Q: What surface of the target does this binder cover?

A: The target is a bacterial MogA/MoaB family molybdenum cofactor biosynthesis protein. Two helices of a 90-residue minibinder cover a partly hydrophobic loop, the strand it leads into, and neighbouring helices bearing acidic side chains. All structures and binding effects here are computed predictions, not measurements.

Q: The target sequence is: MNEPITFAIITCSDTRSMKEDTAGAALEQLIADNGWICLDHVVVRDERPLIGDAIVRACDELNADIVLTCGGSGLSLRDVTPDATQDVCDRNVPGIAEAMRAHSLAITPYAMLSRALCMQRGRHIVINLPGSEKAARENWDGVVAALPHAVKMMGGGGH

The starting binder is: MSEEEKERLKELQEVLKEAREKIKKVLEKELKKAKSEEEKEKLLEKGGSAKVKYLAKMAEAATNPNLSEETRERIRKQLFEELEEELKKQ

Modelled complex:
Amino acid sequence: MNEPITFAIITCSDTRSMKEDTAGAALEQLIADNGWICLDHVVVRDERPLIGDAIVRACDELNADIVLTCGGSGLSLRDVTPDATQDVCDRNVPGIAEAMRAHSLAITPYAMLSRALCMQRGRHIVINLPGSEKAARENWDGVVAALPHAVKMMGGGGH
Amino acid sequence: MSEEEKERLKELQEVLKEAREKIKKVLEKELKKAKSEEEKEKLLEKGGSAKVKYLAKMAEAATNPNLSEETRERIRKQLFEELEEELKKQ
């Protein structure tokens, strides 16, 4: 009844190992600090099909409420995380992505260069976060307050 | 949230991290036995699916308020044994 919100973290990087994933580790701690559960944290290469498969698995099999991706949301041609997210998700949630960018723009004008999305897959929310620890924390700060209500709405209780 | 609930969730996070590491080690052992790149790919796909299935079941048991801590630990052990058996199958 008072079940904690569950998360999965998918770090998208060609170069970082789990040990080097300071953004993912910071997100695990932030989740725990809020009384929520990180069910799984994986690192996958910057390959569009692999990222999509990881998102689908986290949603459909792991059944996490919220999936956070870290990395691959910039302008490099290798930055394909938003594209992979679009491939496997159903509905755009533009307000969350807008809130993250608005929050980050108060800190740096380079936030305008983010291609990050937030989308729904069924009753799961997928949020693209940047790959650096600093930026991931800043984007998290921009949306964390809305997450309990968003999950409640996905369950049909928050009409 | 109470201090007791915060400590319980912290312990759950540690258990989940330990499970992920144990599963990784089992999968690495099975990958060393693979004879072809095709066998490695199939094992990685099966391993990924098996891992997330058992992590979901562990979290479900851990958040069930009707279970004792002793029962939760026994269930975790049983689920891990099932996962090991699944990964060892060809």

In the first round, is L9F/R20E/L55V predicted to strengthen or weaken binding?

A: To weaken it greatly, with no reliable pose. In the starting binder, L9 rests on the target's P4, G35 and I37, L55 lies against its D40, and R20 forms salt bridges with its E28 and D40. Glutamate probably repels those acids, though the three mutations cannot be judged separately. The starting design stays.

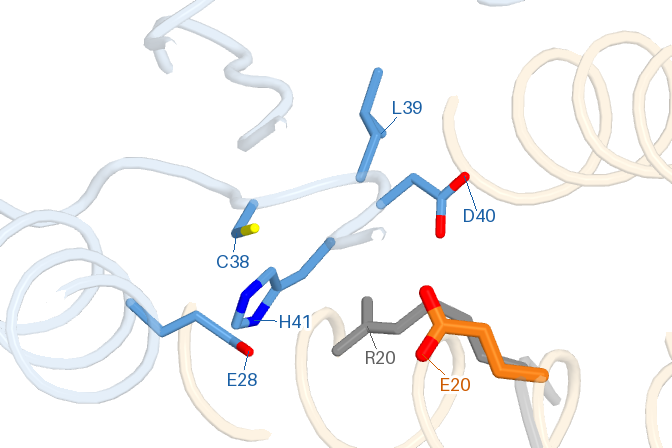
R20E overlaid on the earlier pose near target E28 and D40, with the old side chain gray, the new one orange and target residues blue. Throughout, dashed lines are the polar contacts of just the one model drawn; the text follows the consensus of the predictions, so the two can differ.

Q: Would L9M be a step backward?

A: No, a predicted step forward, and it is kept. Methionine touches the target's G35 but gives up leucine's contacts with P4 and I37, so the contacts don't explain the gain.

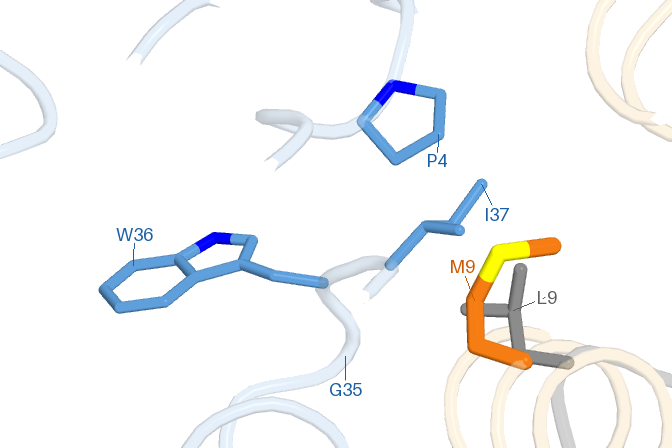
L9M beside target P4, G35 and I37.

Q: Tell me plainly whether A59Y helps or harms.

A: It helps predicted binding greatly. Alanine hardly reaches the target's L39, whereas tyrosine lies across T6, I37 and L39, probably covering hydrophobic surface that a methyl group cannot. Binder L16 also gains contact with target L39, while binder T63 leaves target P4. The tyrosine carries forward.

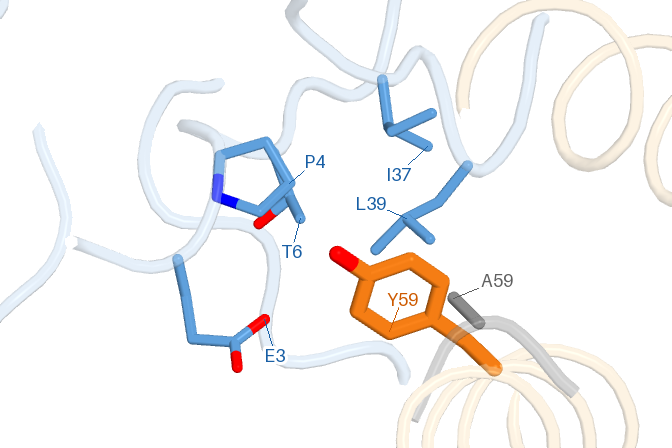
A59Y with target T6, I37 and L39.

Q: Is T63I expected to keep, gain or lose binding?

A: Likely to lose much of it, so threonine stays. Binder T63 only grazes target E3, and the isoleucine variant cannot be placed with confidence. So faint a contact leaves the drop unexplained.

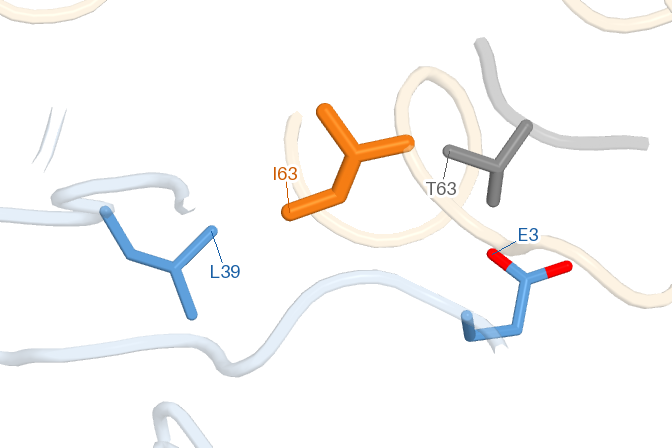
T63I overlaid on the earlier pose near target E3 and L39.

Q: Up, down, or flat: binding after K17H?

A: Down, in the prediction, so K17 stays. The lysine brushes target E28, while histidine makes no lasting contact. Binder Q13 and R20 also lose hydrogen bonds to the target's C38 backbone, with Q13 shifting toward target A32 and W36. Losing a positive charge near an acid may contribute.

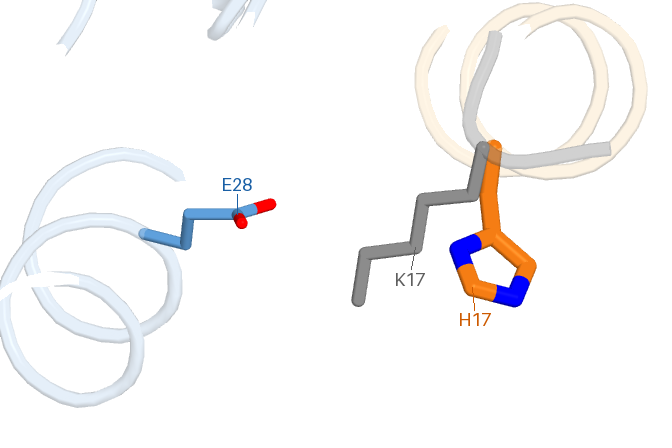
K17H and target E28.

Q: Should R8Q/Q13R/G48E strengthen or weaken binding?

A: It is predicted to strengthen it, and becomes the best design so far. Binder Q13 hydrogen-bonds to the target's C38 backbone; R13 instead bonds to the backbone of A32 and W36 and leans on A32 and I37. Binder E48 meets target R57, which glycine scarcely reaches, but sits near the like charge of target D40. Binder position 8 makes no stable contact either way, and R20 loses its bond to the target's C38 backbone. Arginine's reach may be what helps, but no mutation is isolated.

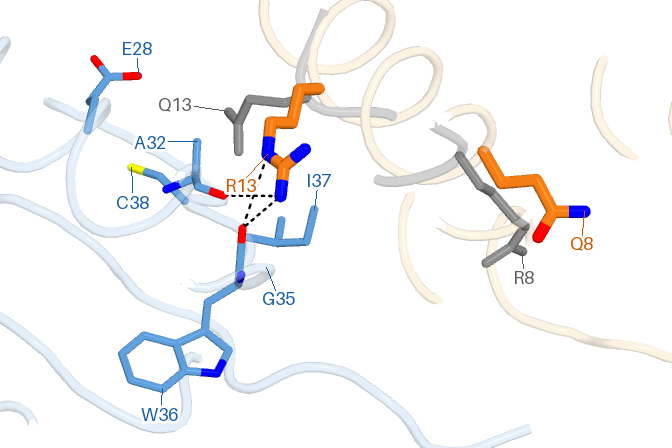
Q13R and R8Q with target A32, W36, I37 and C38.

Q: Would R20V/K51M set the binder back?

A: Yes, predicted binding worsens sharply, no dependable pose emerges, and both are dropped. Binder R20 pairs with target E28 and rests against D40, while binder K51 pairs with that same D40. Neutral replacements cannot form either salt bridge, which probably explains the loss.

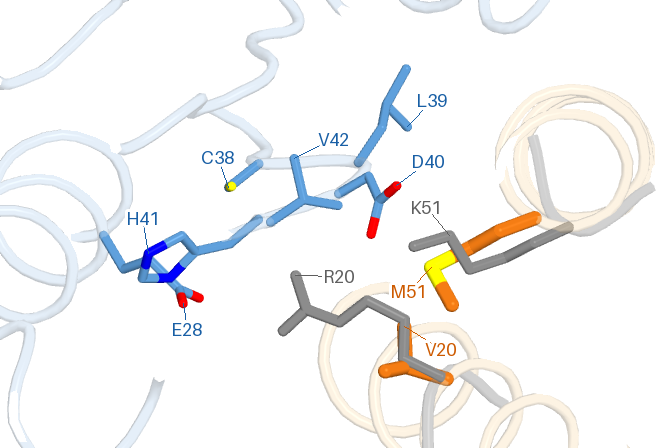
R20V/K51M overlaid on the earlier pose near target E28 and D40.

Q: Does A56K help or harm?

A: It harms predicted binding badly and is discarded. Binder A56 sits against target L62; lysine finds no steady partner, and the binder adopts a different pose. A long, charged side chain probably cannot fit this close hydrophobic contact.

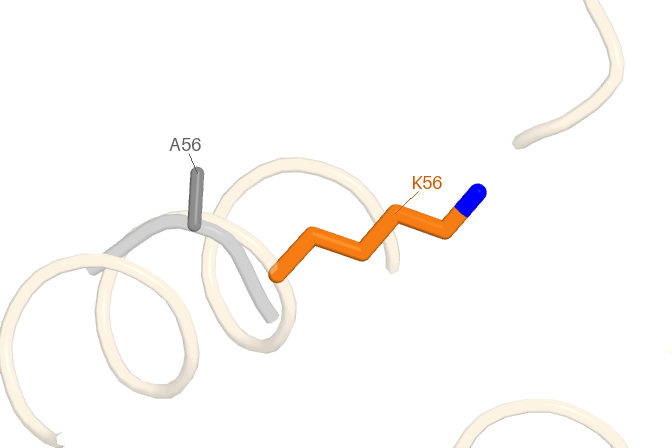
A56K with the old binder overlaid on the new pose and no target residue near enough to draw.

Q: Would V52I keep, gain or lose binding?

A: It is likely to lose a great deal, so valine stays. Both side chains touch the target's R57, E61 and L62. However, binder S49 loses its hydrogen bond to target E61, and binder L16 and L55 leave target L39 and L62, although binder M9 gains target M1. The extra carbon may wedge the surfaces apart.

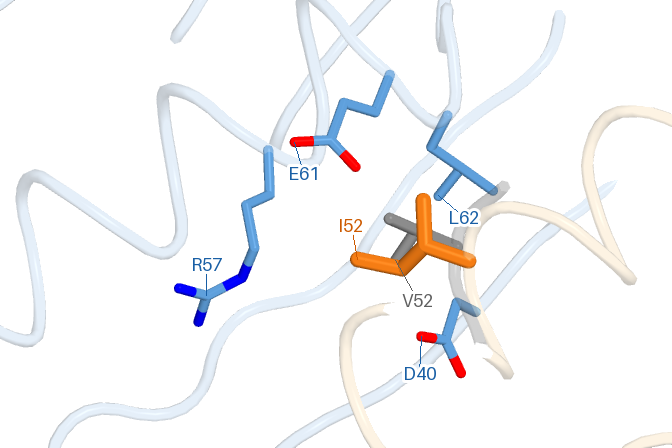
V52I among target R57, E61 and L62.

Q: Up, down, or flat after R20L?

A: Far down, by prediction, with no trustworthy pose, so R20 stays. Leucine cannot reproduce arginine's salt bridge to target E28 and may not reach D40. This single mutation suggests that hydrophobic bulk is no substitute for a long, positive side chain here.

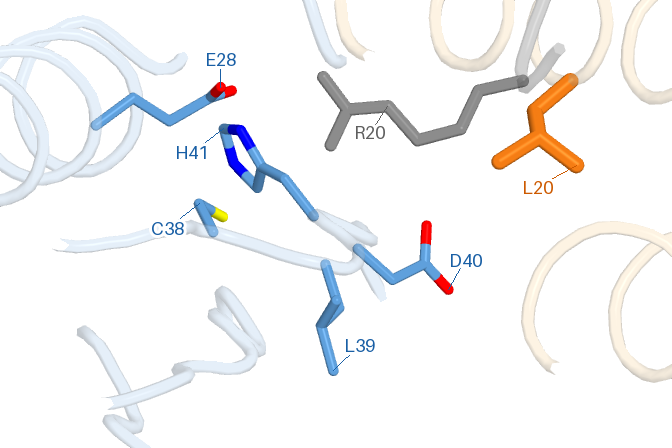
R20L overlaid on the earlier pose near target E28 and D40.

Q: Is K51Y predicted to strengthen or weaken binding?

A: To weaken it severely, leaving the binder's placement uncertain. Lysine's salt bridge to target D40 probably matters, and a bulky, uncharged ring cannot supply it. K51 is retained.

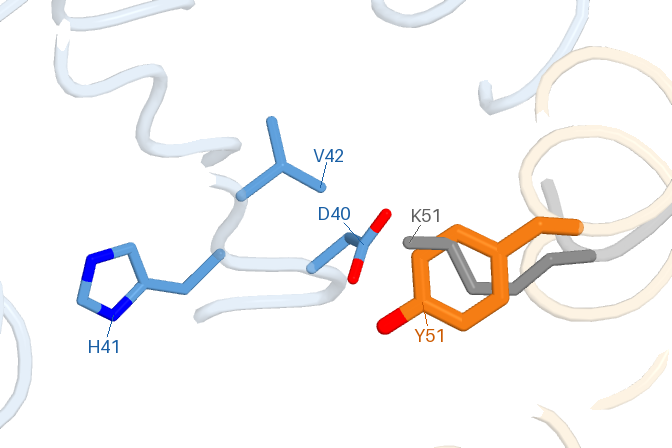
K51Y overlaid on the earlier pose near target D40, H41 and V42.

Q: Would M9L/T63I be a step backward?

A: No, a predicted step forward, and both carry on. Binder M9, by now touching target P4 and I37, reverts to leucine, which meets the target's M1, G35 and I37. Binder I63 settles against target E3, where threonine has no steady contact, while binder V52 leaves target R57. T63I alone fares very poorly in an earlier round, so its effect seems to depend on position 9 or the other intervening mutations.

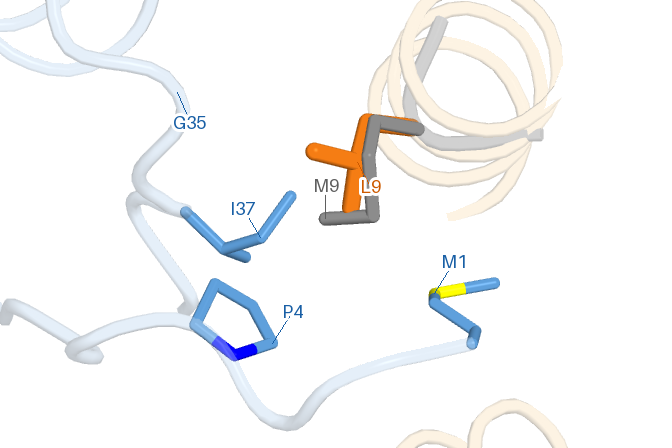
M9L beside target M1, P4, G35 and I37.

Q: Plainly, does K51R/V52L/Y59H help or harm?

A: It harms modelled binding heavily and is set aside. Binder R51 preserves the salt bridge to target D40. Binder L52 keeps target L62 but trades E61 for D40 and R57, and binder H59 keeps target T6 and L39 but loses I37. Crowding at 52 or the smaller ring at 59 could be responsible, and arginine isn't cleared either.

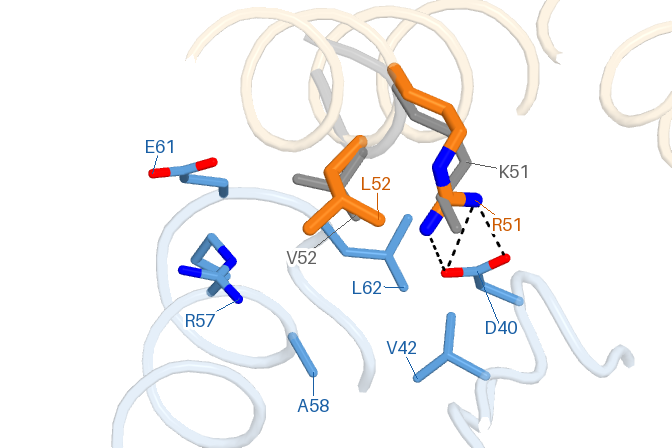
V52L and K51R with target D40, R57, E61 and L62.

Q: Is A50V/V52I expected to keep, gain or lose binding?

A: Likely to lose binding, so neither is kept. Binder position 50 has no consistent contact before or after. I52 adds target R57 to valine's contacts, and binder Q8 reaches target M1, but binder S49 and K53 lose target E61, and binder L55 loses target L62. The resemblance to V52I alone again suggests crowding.

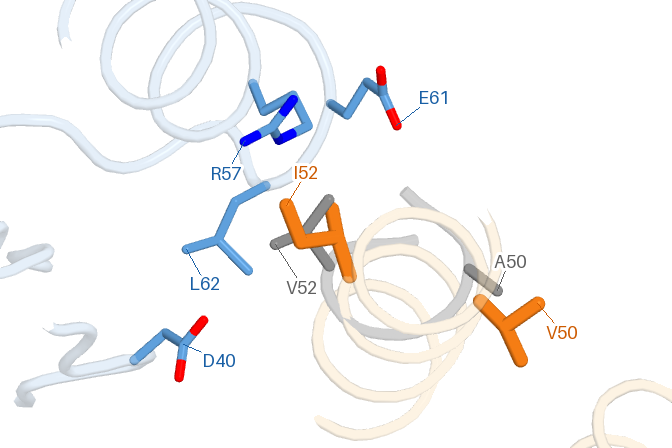
V52I and A50V with target R57, E61 and L62.

Q: Binding after K51I: up, down, or flat?

A: Predicted to be far down, without a convincing pose, so lysine stays. Like methionine and tyrosine, isoleucine offers no charge to target D40, again pointing to the salt bridge.

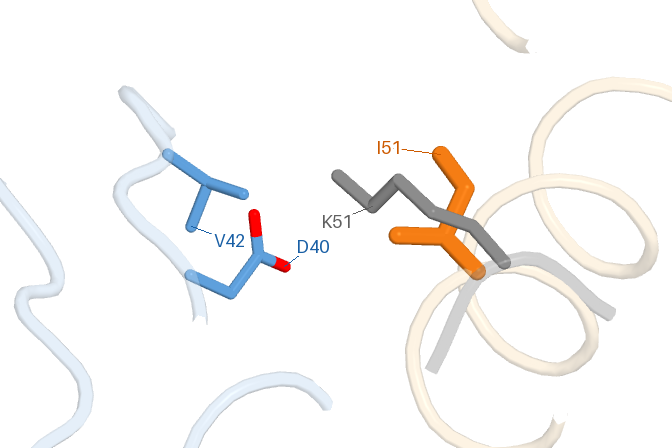
K51I overlaid on the earlier pose near target D40 and V42.

Q: Which design is best overall?

A: The one carrying R8Q/Q13R/G48E/A59Y/T63I, predicted to bind far better than the start, with a confidently modelled interface: MSEEEKEQLKELREVLKEAREKIKKVLEKELKKAKSEEEKEKLLEKGESAKVKYLAKMYEAAINPNLSEETRERIRKQLFEELEEELKKQ

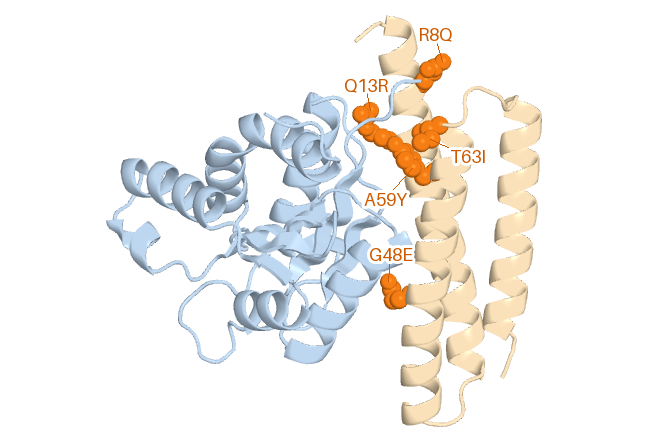
The final complex, with the target pale blue, the binder pale orange and side chains that differ from the start as orange spheres.

Q: What does this target want from a binder?

A: The predictions favor positive side chains facing its acids: binder R20 at target E28, and binder K51 at target D40. They also favor covering the target's I37 and L39 with binder L9, L12, L16 and especially Y59, the clearest single gain. Binder R13 supplies backbone hydrogen bonds, though its benefit appears only alongside other mutations.

Against the target's E61 and L62, they favor compact binder residues, V52 and A56, with S49 providing a hydrogen bond. They argue against neutral or acidic replacements at binder position 20, uncharged ones at 51, histidine at 17, and extra bulk at 52 or 56. Preferences at 9 and 63 appear to depend on the rest of the binder.